The surface that this antibody covers on its target, a DUF1376 domain-containing protein from Candidatus Liberibacter solanacearum, runs from the charged end of a helix, through a glycine-containing loop, and across strands bearing hydrophobic side chains, with lysines at the rim.

Target sequence: MVNNRPWYKRYPADFISGVLELTLEQKGAYSIIIDLMYDRGGALPDNDKYIAGVCGCSIRKWRSIRIVLEKANKIFSKEGIFIIIALKKR

Starting antibody Fv: VH: EVQLVQSGAEVKKPGESLKISCKGSGYSFTDFTISWVRQMPGKGLEWMGFIFLAVDFINYAPSFQGQVTISADKSISTAYLQWSSLKASDTAMYYCARFRVGDGVFFLDSWGQGTLVTVSS VL: DIQMTQSPSSLSASVGDRVTITCRASQSIISDLAWYQQKPGKAPKLLIYAASSLQSGVPSRFSGSGSGTDFTLTISSLQPEDFATYYCQQTLKFPLTFGQGTKVEIK

Backbone model:
Amino acid sequence: MVNNRPWYKRYPADFISGVLELTLEQKGAYSIIIDLMYDRGGALPDNDKYIAGVCGCSIRKWRSIRIVLEKANKIFSKEGIFIIIALKKR
Amino acid sequence: EVQLVQSGAEVKKPGESLKISCKGSGYSFTDFTISWVRQMPGKGLEWMGFIFLAVDFINYAPSFQGQVTISADKSISTAYLQWSSLKASDTAMYYCARFRVGDGVFFLDSWGQGTLVTVSS
Amino acid sequence: DIQMTQSPSSLSASVGDRVTITCRASQSIISDLAWYQQKPGKAPKLLIYAASSLQSGVPSRFSGSGSGTDFTLTISSLQPEDFATYYCQQTLKFPLTFGQGTKVEIK
Repeated sequence: MVNNRPWYKRYPADFISGVLELTLEQKGAYSIIIDLMYDRGGALPDNDKYIAGVCGCSIRKWRSIRIVLEKANKIFSKEGIFIIIALKKR
Repeated sequence: EVQLVQSGAEVKKPGESLKISCKGSGYSFTDFTISWVRQMPGKGLEWMGFIFLAVDFINYAPSFQGQVTISADKSISTAYLQWSSLKASDTAMYYCARFRVGDGVFFLDSWGQGTLVTVSS
Repeated sequence: DIQMTQSPSSLSASVGDRVTITCRASQSIISDLAWYQQKPGKAPKLLIYAASSLQSGVPSRFSGSGSGTDFTLTISSLQPEDFATYYCQQTLKFPLTFGQGTKVEIK
């Protein structure tokens, strides 16, 4: 049996503007993580191995990308819970 | 160590408002991530949503979205569950639980004692 | 939403028996499953997380197994204090969902 598949609205101009300073691989990882966040329903366990696997890169590569995304205020993690800042309600 | 203490039992009439509380104690009070779980009389457990206190991030189960409000006061390490207008069908035991991650997965490792809410004419 | 179905809904067993409770997910949840014990009038207590990881302080007679859609909680030798209702919960996707519960009664 197949459950309802999640979907979400994305505003291209806002997304593009928000990622202009990121490298190609950082843009790619961030885009995948947004989709993963919505697929999982809004929050993820902070699991570097899992996230790196979904992004298709090594754990070392993911960790280097993660540092940049955190400094850019794109993602936040505390107490093992990983969220995307842009999804936080006003 | 970490304890979740909930407010006392409530007896209410339909249409009244209610706000129940869950106070965490121990180190790192502002780091609590609290789930709310409903158990209707003689029934099983239902996850209602959580609040990530550090950043006031809230995630509701769809069936509870718009039906309750989850909130917190970080200064006193307290999470709240609140109804603007209670219904008889809201009669249930309500638990708060600390939402955690271990081995890369979520679970609820510490539970409050529960708050019984009775709504009757 | 991922539906969790437990079997059986209730069972009676004697002290010392091996008890097996199963939990089936409507879609793969990998190993993102927790087991809880709830005694009458008490809050639930975590037993197992991540399908098979035993929570600290939980007796070793409790064990969990499975992955994908089919999961099992086993009590290797039932004790009088194990009279309770047991719930599985999938924790892969929000909303997090519980099975309907399995009541274990001691003969």

Residues are numbered sequentially along each chain. All structures and changes in binding described here come from computational prediction, not laboratory measurement.

At the outset, heavy CDR-H2 lies over the target's Phe76, Ile81 and Ile83, heavy CDR-H3 covers the loop from Ala43 to Pro45, and light CDR-L3 meets Asp39 through Gly41. Each trial is compared with the working design, the best one so far.

Trial 1 puts glutamine in place of heavy Asp31, which forms a salt bridge with target Lys78 and lies near Glu79, and isoleucine in place of heavy Gly104, which grazes target Pro45 and Asn47. Predicted affinity decreases sharply, and no reliable binding mode emerges. Losing the charge pair or crowding the loop could each be responsible.

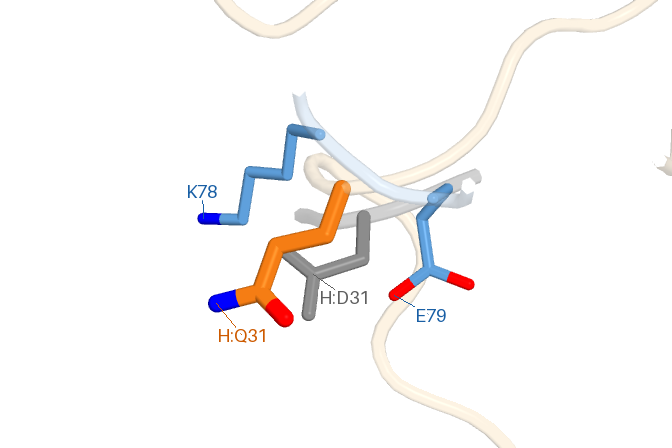
Glutamine (orange) in place of heavy Asp31 (gray), overlaid on the earlier pose beside target Lys78 and Glu79 (blue). Here and below, any dashes link polar atoms that lie close in one sampled model; only those that persist from model to model count as bonds in the text.

Trial 2 has proline in place of heavy Phe52, whose ring rests against target Phe76, Lys78, Ile81 and Ile83. The modelled interaction gets much weaker, with no dependable pose. Proline probably leaves this hydrophobic patch uncovered and may also distort CDR-H2.

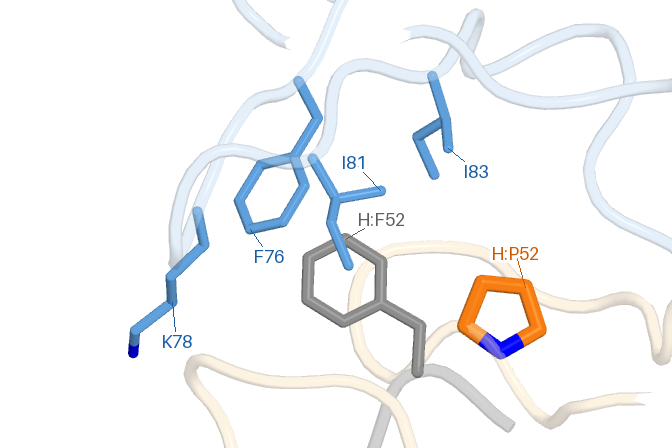
Proline at heavy 52, overlaid on the earlier pose with target Phe76, Lys78, Ile81 and Ile83.

In trial 3, tyrosine stands in place of heavy Phe57, which touches target Gly42, Ile83 and Lys88. Predicted affinity increases, and the mutation enters the working design. Tyrosine keeps those contacts, reaches Leu87 and forms a hydrogen bond to the Gly42 backbone. The site appears to suit a ring with a polar tip.

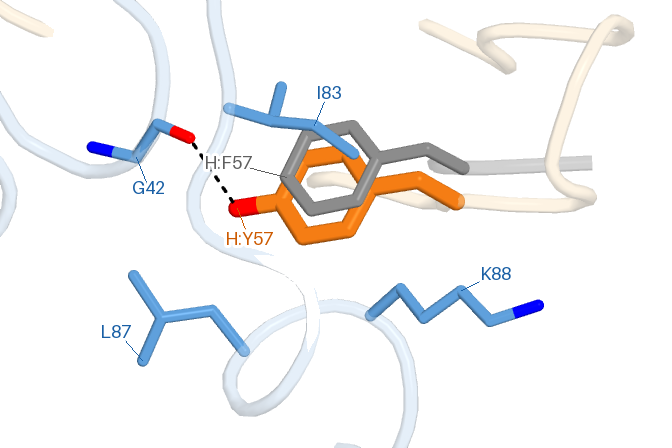
Tyrosine at heavy 57 with target Gly42, Ile83, Leu87 and Lys88.

Trial 4 places leucine at heavy Gly104, which barely reaches target Pro45 and Asn47. The modelled interaction gets far weaker, and the antibody cannot be placed with confidence. A branched aliphatic side chain may fit this spot poorly, though there are no contacts to confirm it.

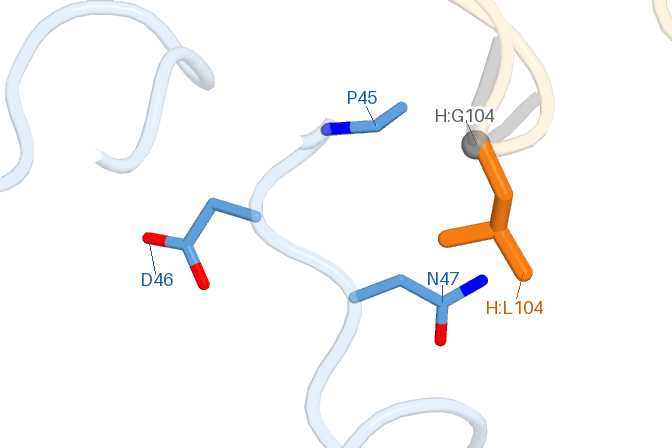
Leucine at heavy 104, overlaid on the earlier pose with target Pro45, Asp46 and Asn47.

Trial 5 combines serine in place of heavy Asp56, which brushes target Lys88, with glutamate in place of heavy Gly104, beside target Pro45 and Asn47. Predicted affinity decreases steeply, leaving no trustworthy pose. The pair removes a negative charge near a lysine and adds one near target Asp46, and either could be costly.

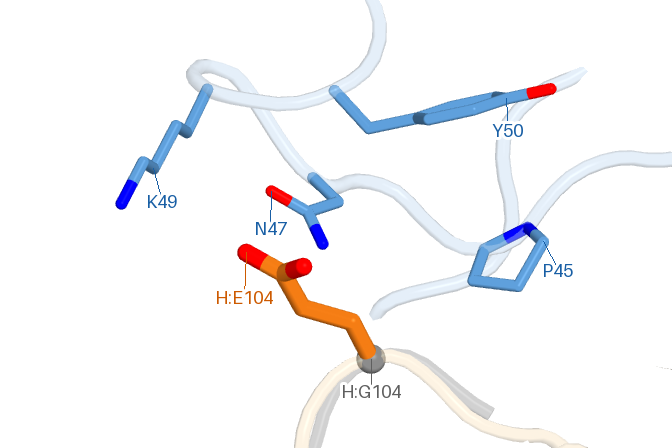
Glutamate at heavy 104, overlaid on the earlier pose with target Pro45, Asn47, Lys49 and Tyr50.

Trial 6 introduces tyrosine in place of light Phe94, which lies against target Gly41 and Ala43 and shares a backbone-to-backbone hydrogen bond with Arg40. The modelled interaction gets much weaker, and its geometry becomes uncertain. The added hydroxyl may be hard to accommodate so close to the target loop.

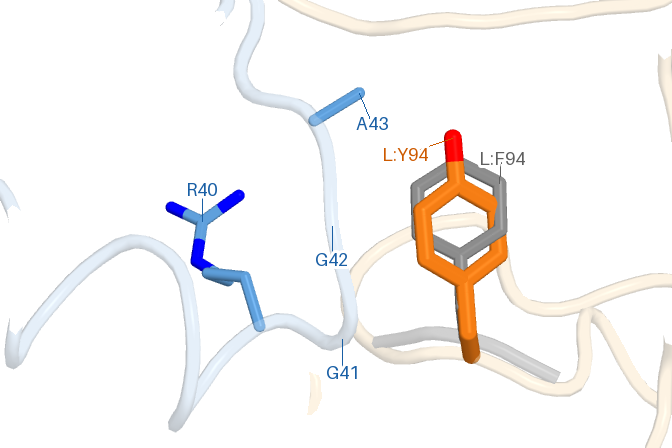
Tyrosine at light 94, overlaid on the earlier pose with target Arg40, Gly41, Gly42 and Ala43.

Trial 7 sets phenylalanine in place of heavy Gly104, still only skimming target Pro45 and Asn47. Predicted affinity increases greatly, and the mutation is carried forward. The ring settles against target Asp46 and Asn47, apparently outweighing the loss of contacts from heavy Asp31 to Glu79 and heavy Val101 to Pro45, and of a hydrogen bond from light Leu92 to Arg40. A flat ring may lie along this loop in a way that leucine cannot.

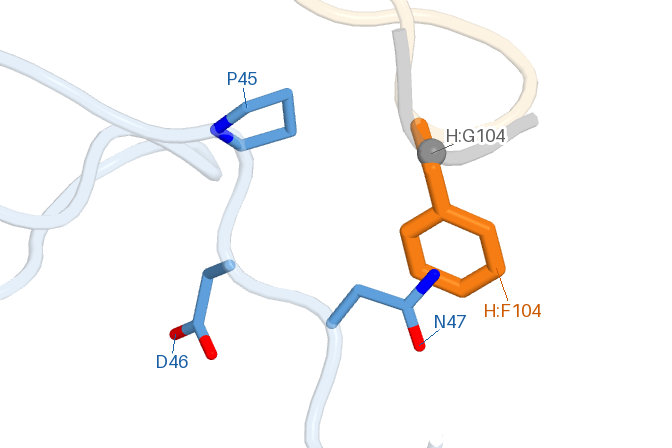
Phenylalanine at heavy 104 with target Pro45, Asp46 and Asn47.

Trial 8 uses isoleucine in place of heavy Val55, which contacts target Phe76 and makes a backbone hydrogen bond to Lys88. The modelled interaction gets far weaker, with no credible pose. Isoleucine is only one carbon larger, so space may be tight, but the known contacts do not explain so large an effect.

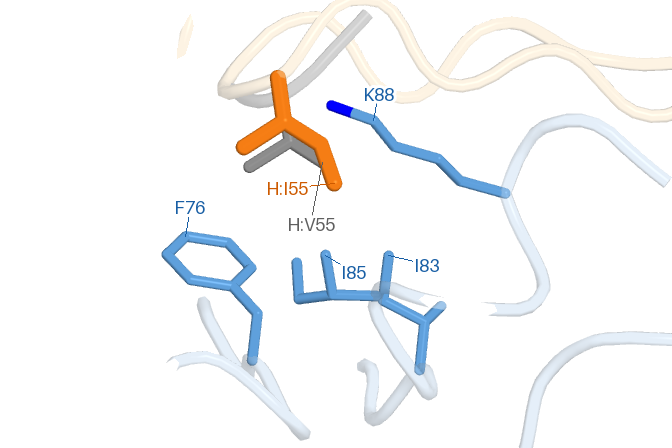
Isoleucine at heavy 55, overlaid on the earlier pose with target Phe76, Ile83, Ile85 and Lys88.

Trial 9 pairs leucine in place of heavy Phe99, in marginal contact with target Ile81, with phenylalanine in place of light Leu92, which leans on target Arg40. Predicted affinity increases, and both join the working design. Heavy Leu99 remains peripheral, while light Phe92 lies against Arg40 and regains the backbone hydrogen bond to it. Aromatic rings often pair well with arginine, but neither mutation can be credited alone.

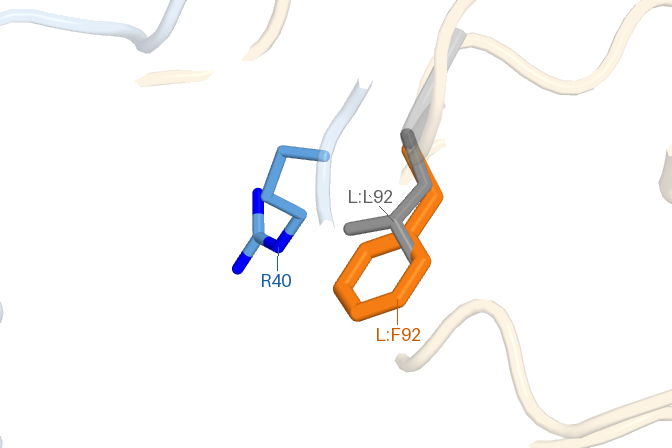
Phenylalanine at light 92 with target Arg40.

Trial 10 brings glutamate in place of heavy Phe52, over target Phe76, Lys78, Ile81 and Ile83, and tyrosine in place of heavy Val105, which just reaches target Pro45. Predicted affinity decreases sharply, and no convincing complex forms. Burying a carboxylate on a hydrophobic patch is a plausible cause, although the bulky tyrosine may contribute.

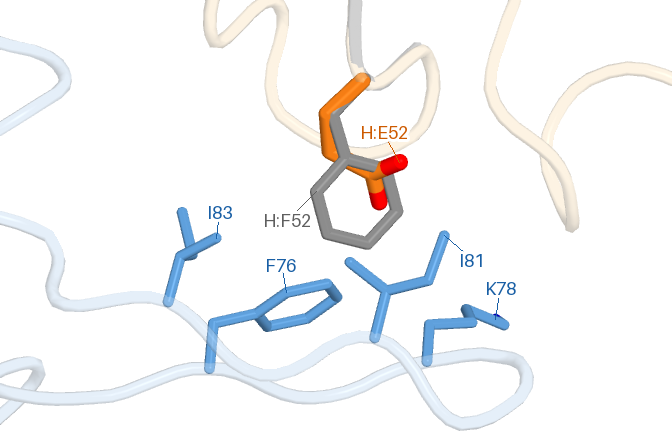
Glutamate at heavy 52, overlaid on the earlier pose with target Phe76, Lys78, Ile81 and Ile83.

Trial 11 puts isoleucine in place of heavy Phe52, on the same patch of the target's strands. The modelled interaction gets weaker. Isoleucine touches target Gly42 and Ile83 but misses Phe76, Lys78 and Ile81. Hydrophobicity alone seems insufficient without the breadth of the ring.

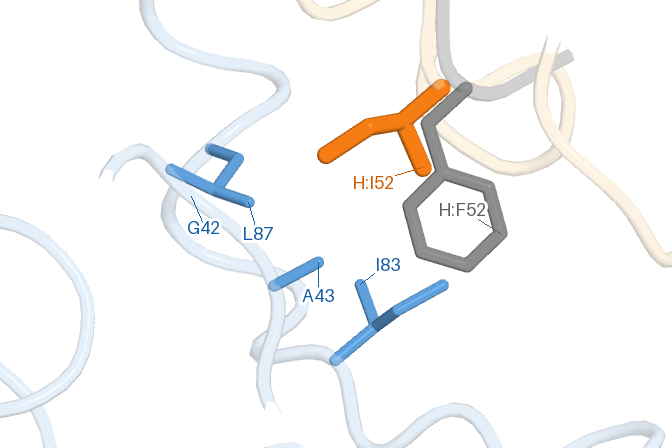
Isoleucine at heavy 52 with target Gly42, Ala43, Ile83 and Leu87, the earlier binder overlaid on the new pose.

Trial 12 has tryptophan in place of both heavy Phe104, against target Asp46 and Asn47, and heavy Phe106, against target Ala43, Leu44, Pro45 and Ile81. Predicted affinity decreases by a wide margin. Both tryptophans touch the same residues as before, and heavy Val101 regains target Pro45, so the contacts do not account for the loss. One or both larger rings may strain CDR-H3.

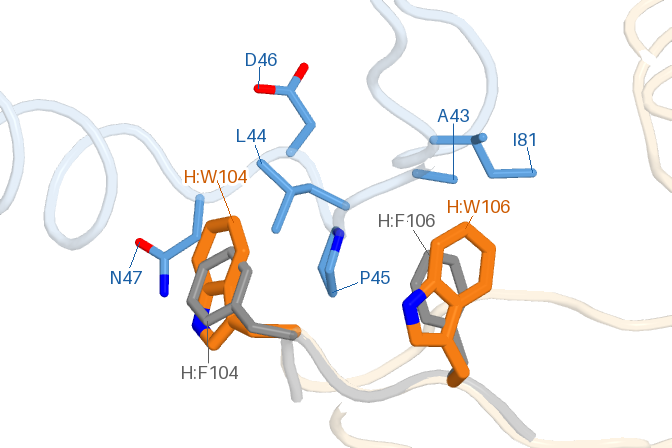
Tryptophans at heavy 104 and 106 with target Ala43, Leu44, Pro45, Asp46, Asn47 and Ile81.

In trial 13, threonine takes the place of light Phe94, which covers target Gly41 and Ala43 and bonds to the Arg40 backbone. The modelled interaction gets weaker. Threonine keeps the hydrogen bond and Gly41 but loses Ala43. The heavy chain gains contacts with target Asn4, Tyr38 and Leu87, while its Phe52 leaves Phe76 and Lys78. The ring at light 94 therefore seems to help position the whole antibody.

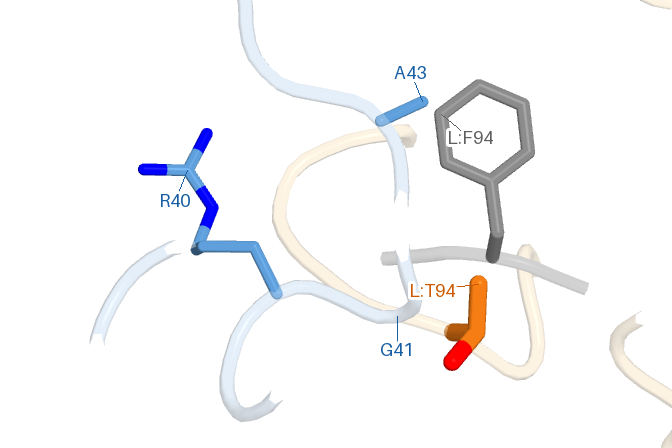
Threonine at light 94 with target Arg40, Gly41 and Ala43.

Trial 14 puts leucine in place of heavy Tyr57, which spans target Gly42, Ile83, Leu87 and Lys88, and glycine in place of heavy Phe104, against target Asp46 and Asn47. Predicted affinity decreases. Leucine holds only Ile83 and Leu87, without the hydrogen bond, and glycine scarcely meets the loop. Reversing the mutation of trial 7 probably explains at least part of the decline.

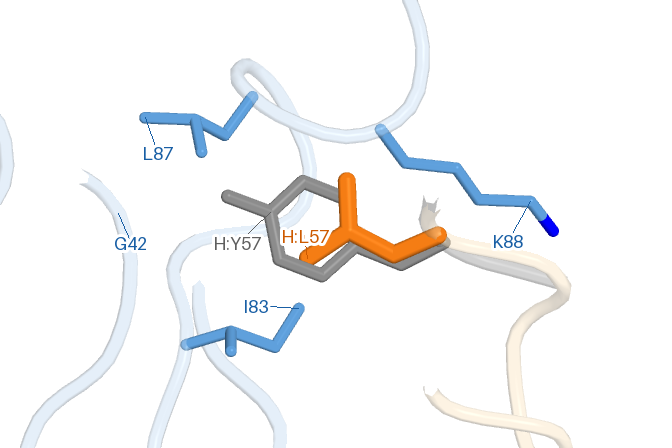
Leucine at heavy 57 with target Gly42, Ile83, Leu87 and Lys88.

Trial 15 tests asparagine in place of heavy Tyr57, the hydrogen-bond partner of target Gly42. The modelled interaction gets weaker. Asparagine touches only target Ile83, and heavy Val55 loses its hydrogen bond to Lys88. A polar group apparently needs tyrosine's length and packing surface to be useful here.

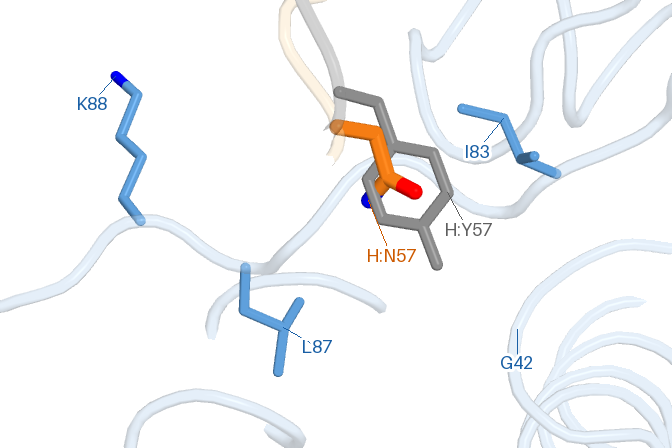
Asparagine at heavy 57 with target Gly42, Ile83, Leu87 and Lys88.

Trial 16 sets isoleucine in place of heavy Phe104, which rests on target Asp46 and Asn47. Predicted affinity decreases. Isoleucine retains Asn47 but not Asp46, again suggesting that a phenyl ring fits this loop better than a branched chain does.

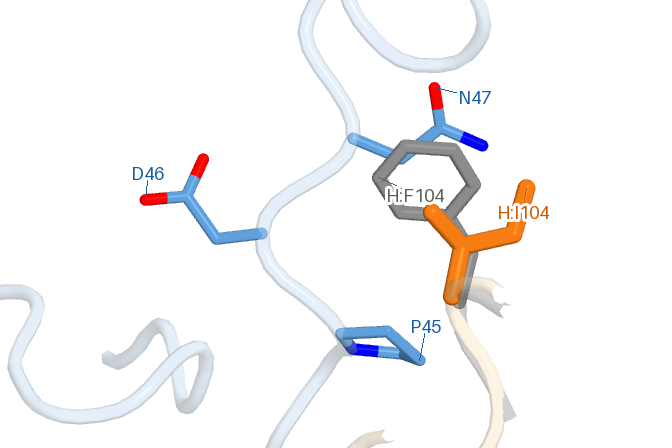
Isoleucine at heavy 104 with target Pro45, Asp46 and Asn47.

Trial 17 repeats tyrosine in place of light Phe94, over target Gly41 and Ala43, now in the updated working design. The modelled interaction gets weaker, though this time a pose is retained. Tyrosine adds contact with target Gly42 and a hydrogen bond to the Ala43 backbone. However, heavy Tyr57 loses its bond to Gly42, heavy Phe50 leaves Ala43, and heavy Phe52 leaves Lys78. The hydroxyl seems to gain its partner at the heavy chain's expense.

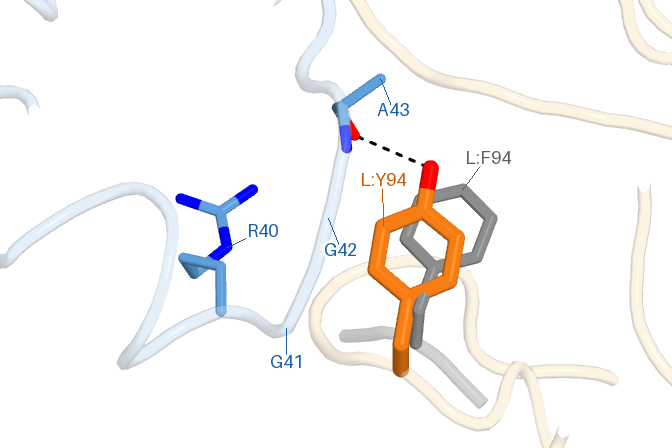
Tyrosine at light 94 with target Arg40, Gly41, Gly42 and Ala43.

Trial 18 has isoleucine in place of both heavy Tyr57, bonded to target Gly42, and heavy Phe104, against target Asp46 and Asn47. Predicted affinity decreases. Heavy Ile57 touches Ile83, Leu87 and Lys88 but gives up Gly42, and heavy Ile104 keeps only Asn47. Since the latter mutation is unfavorable alone, the effect of the former remains unresolved.

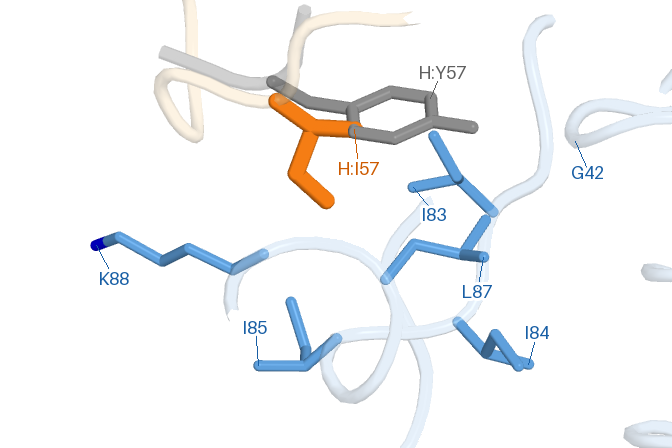
Isoleucine at heavy 57 with target Gly42, Ile83, Ile84, Ile85, Leu87 and Lys88.

The best design overall is that of trial 9, carrying heavy Tyr57, Leu99 and Phe104 and light Phe92. Its interface is modelled with confidence, and its predicted affinity is far higher than at the start.

Final antibody Fv: VH: EVQLVQSGAEVKKPGESLKISCKGSGYSFTDFTISWVRQMPGKGLEWMGFIFLAVDYINYAPSFQGQVTISADKSISTAYLQWSSLKASDTAMYYCARLRVGDFVFFLDSWGQGTLVTVSS VL: DIQMTQSPSSLSASVGDRVTITCRASQSIISDLAWYQQKPGKAPKLLIYAASSLQSGVPSRFSGSGSGTDFTLTISSLQPEDFATYYCQQTFKFPLTFGQGTKVEIK

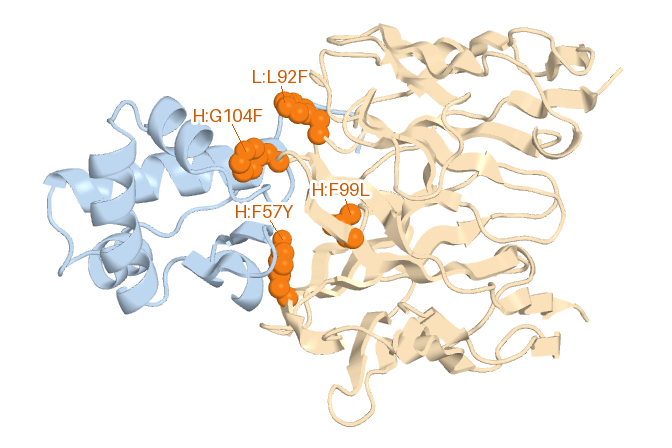
The final complex, with the target pale blue, the binder pale orange and side chains that differ from the start as orange spheres.

On this target, the predictions favor aromatic rings of closely matched size. Phenylalanine suits heavy 52 over target Phe76, Ile81 and Ile83, heavy 104 along Asp46 and Asn47, and light 94 over Gly41 and Ala43. Heavy Phe106 covers target Ala43 through Pro45, although it is never varied alone. Heavy 57 does best with tyrosine, which both packs on target Ile83 and Leu87 and bonds to the Gly42 backbone. Light Phe92 beside target Arg40 is favored in company with heavy Leu99.

Around these rings, the best model retains salt bridges from heavy Asp31 to target Lys78 and from light Lys93 to target Asp39, along with hydrogen bonds to the target backbone at Arg40 and Gly41. The predictions argue against smaller side chains at heavy 52 and 57, branched aliphatic ones at heavy 104, isoleucine for the valine at heavy 55, paired tryptophans at heavy 104 and 106, and either threonine or tyrosine at light 94.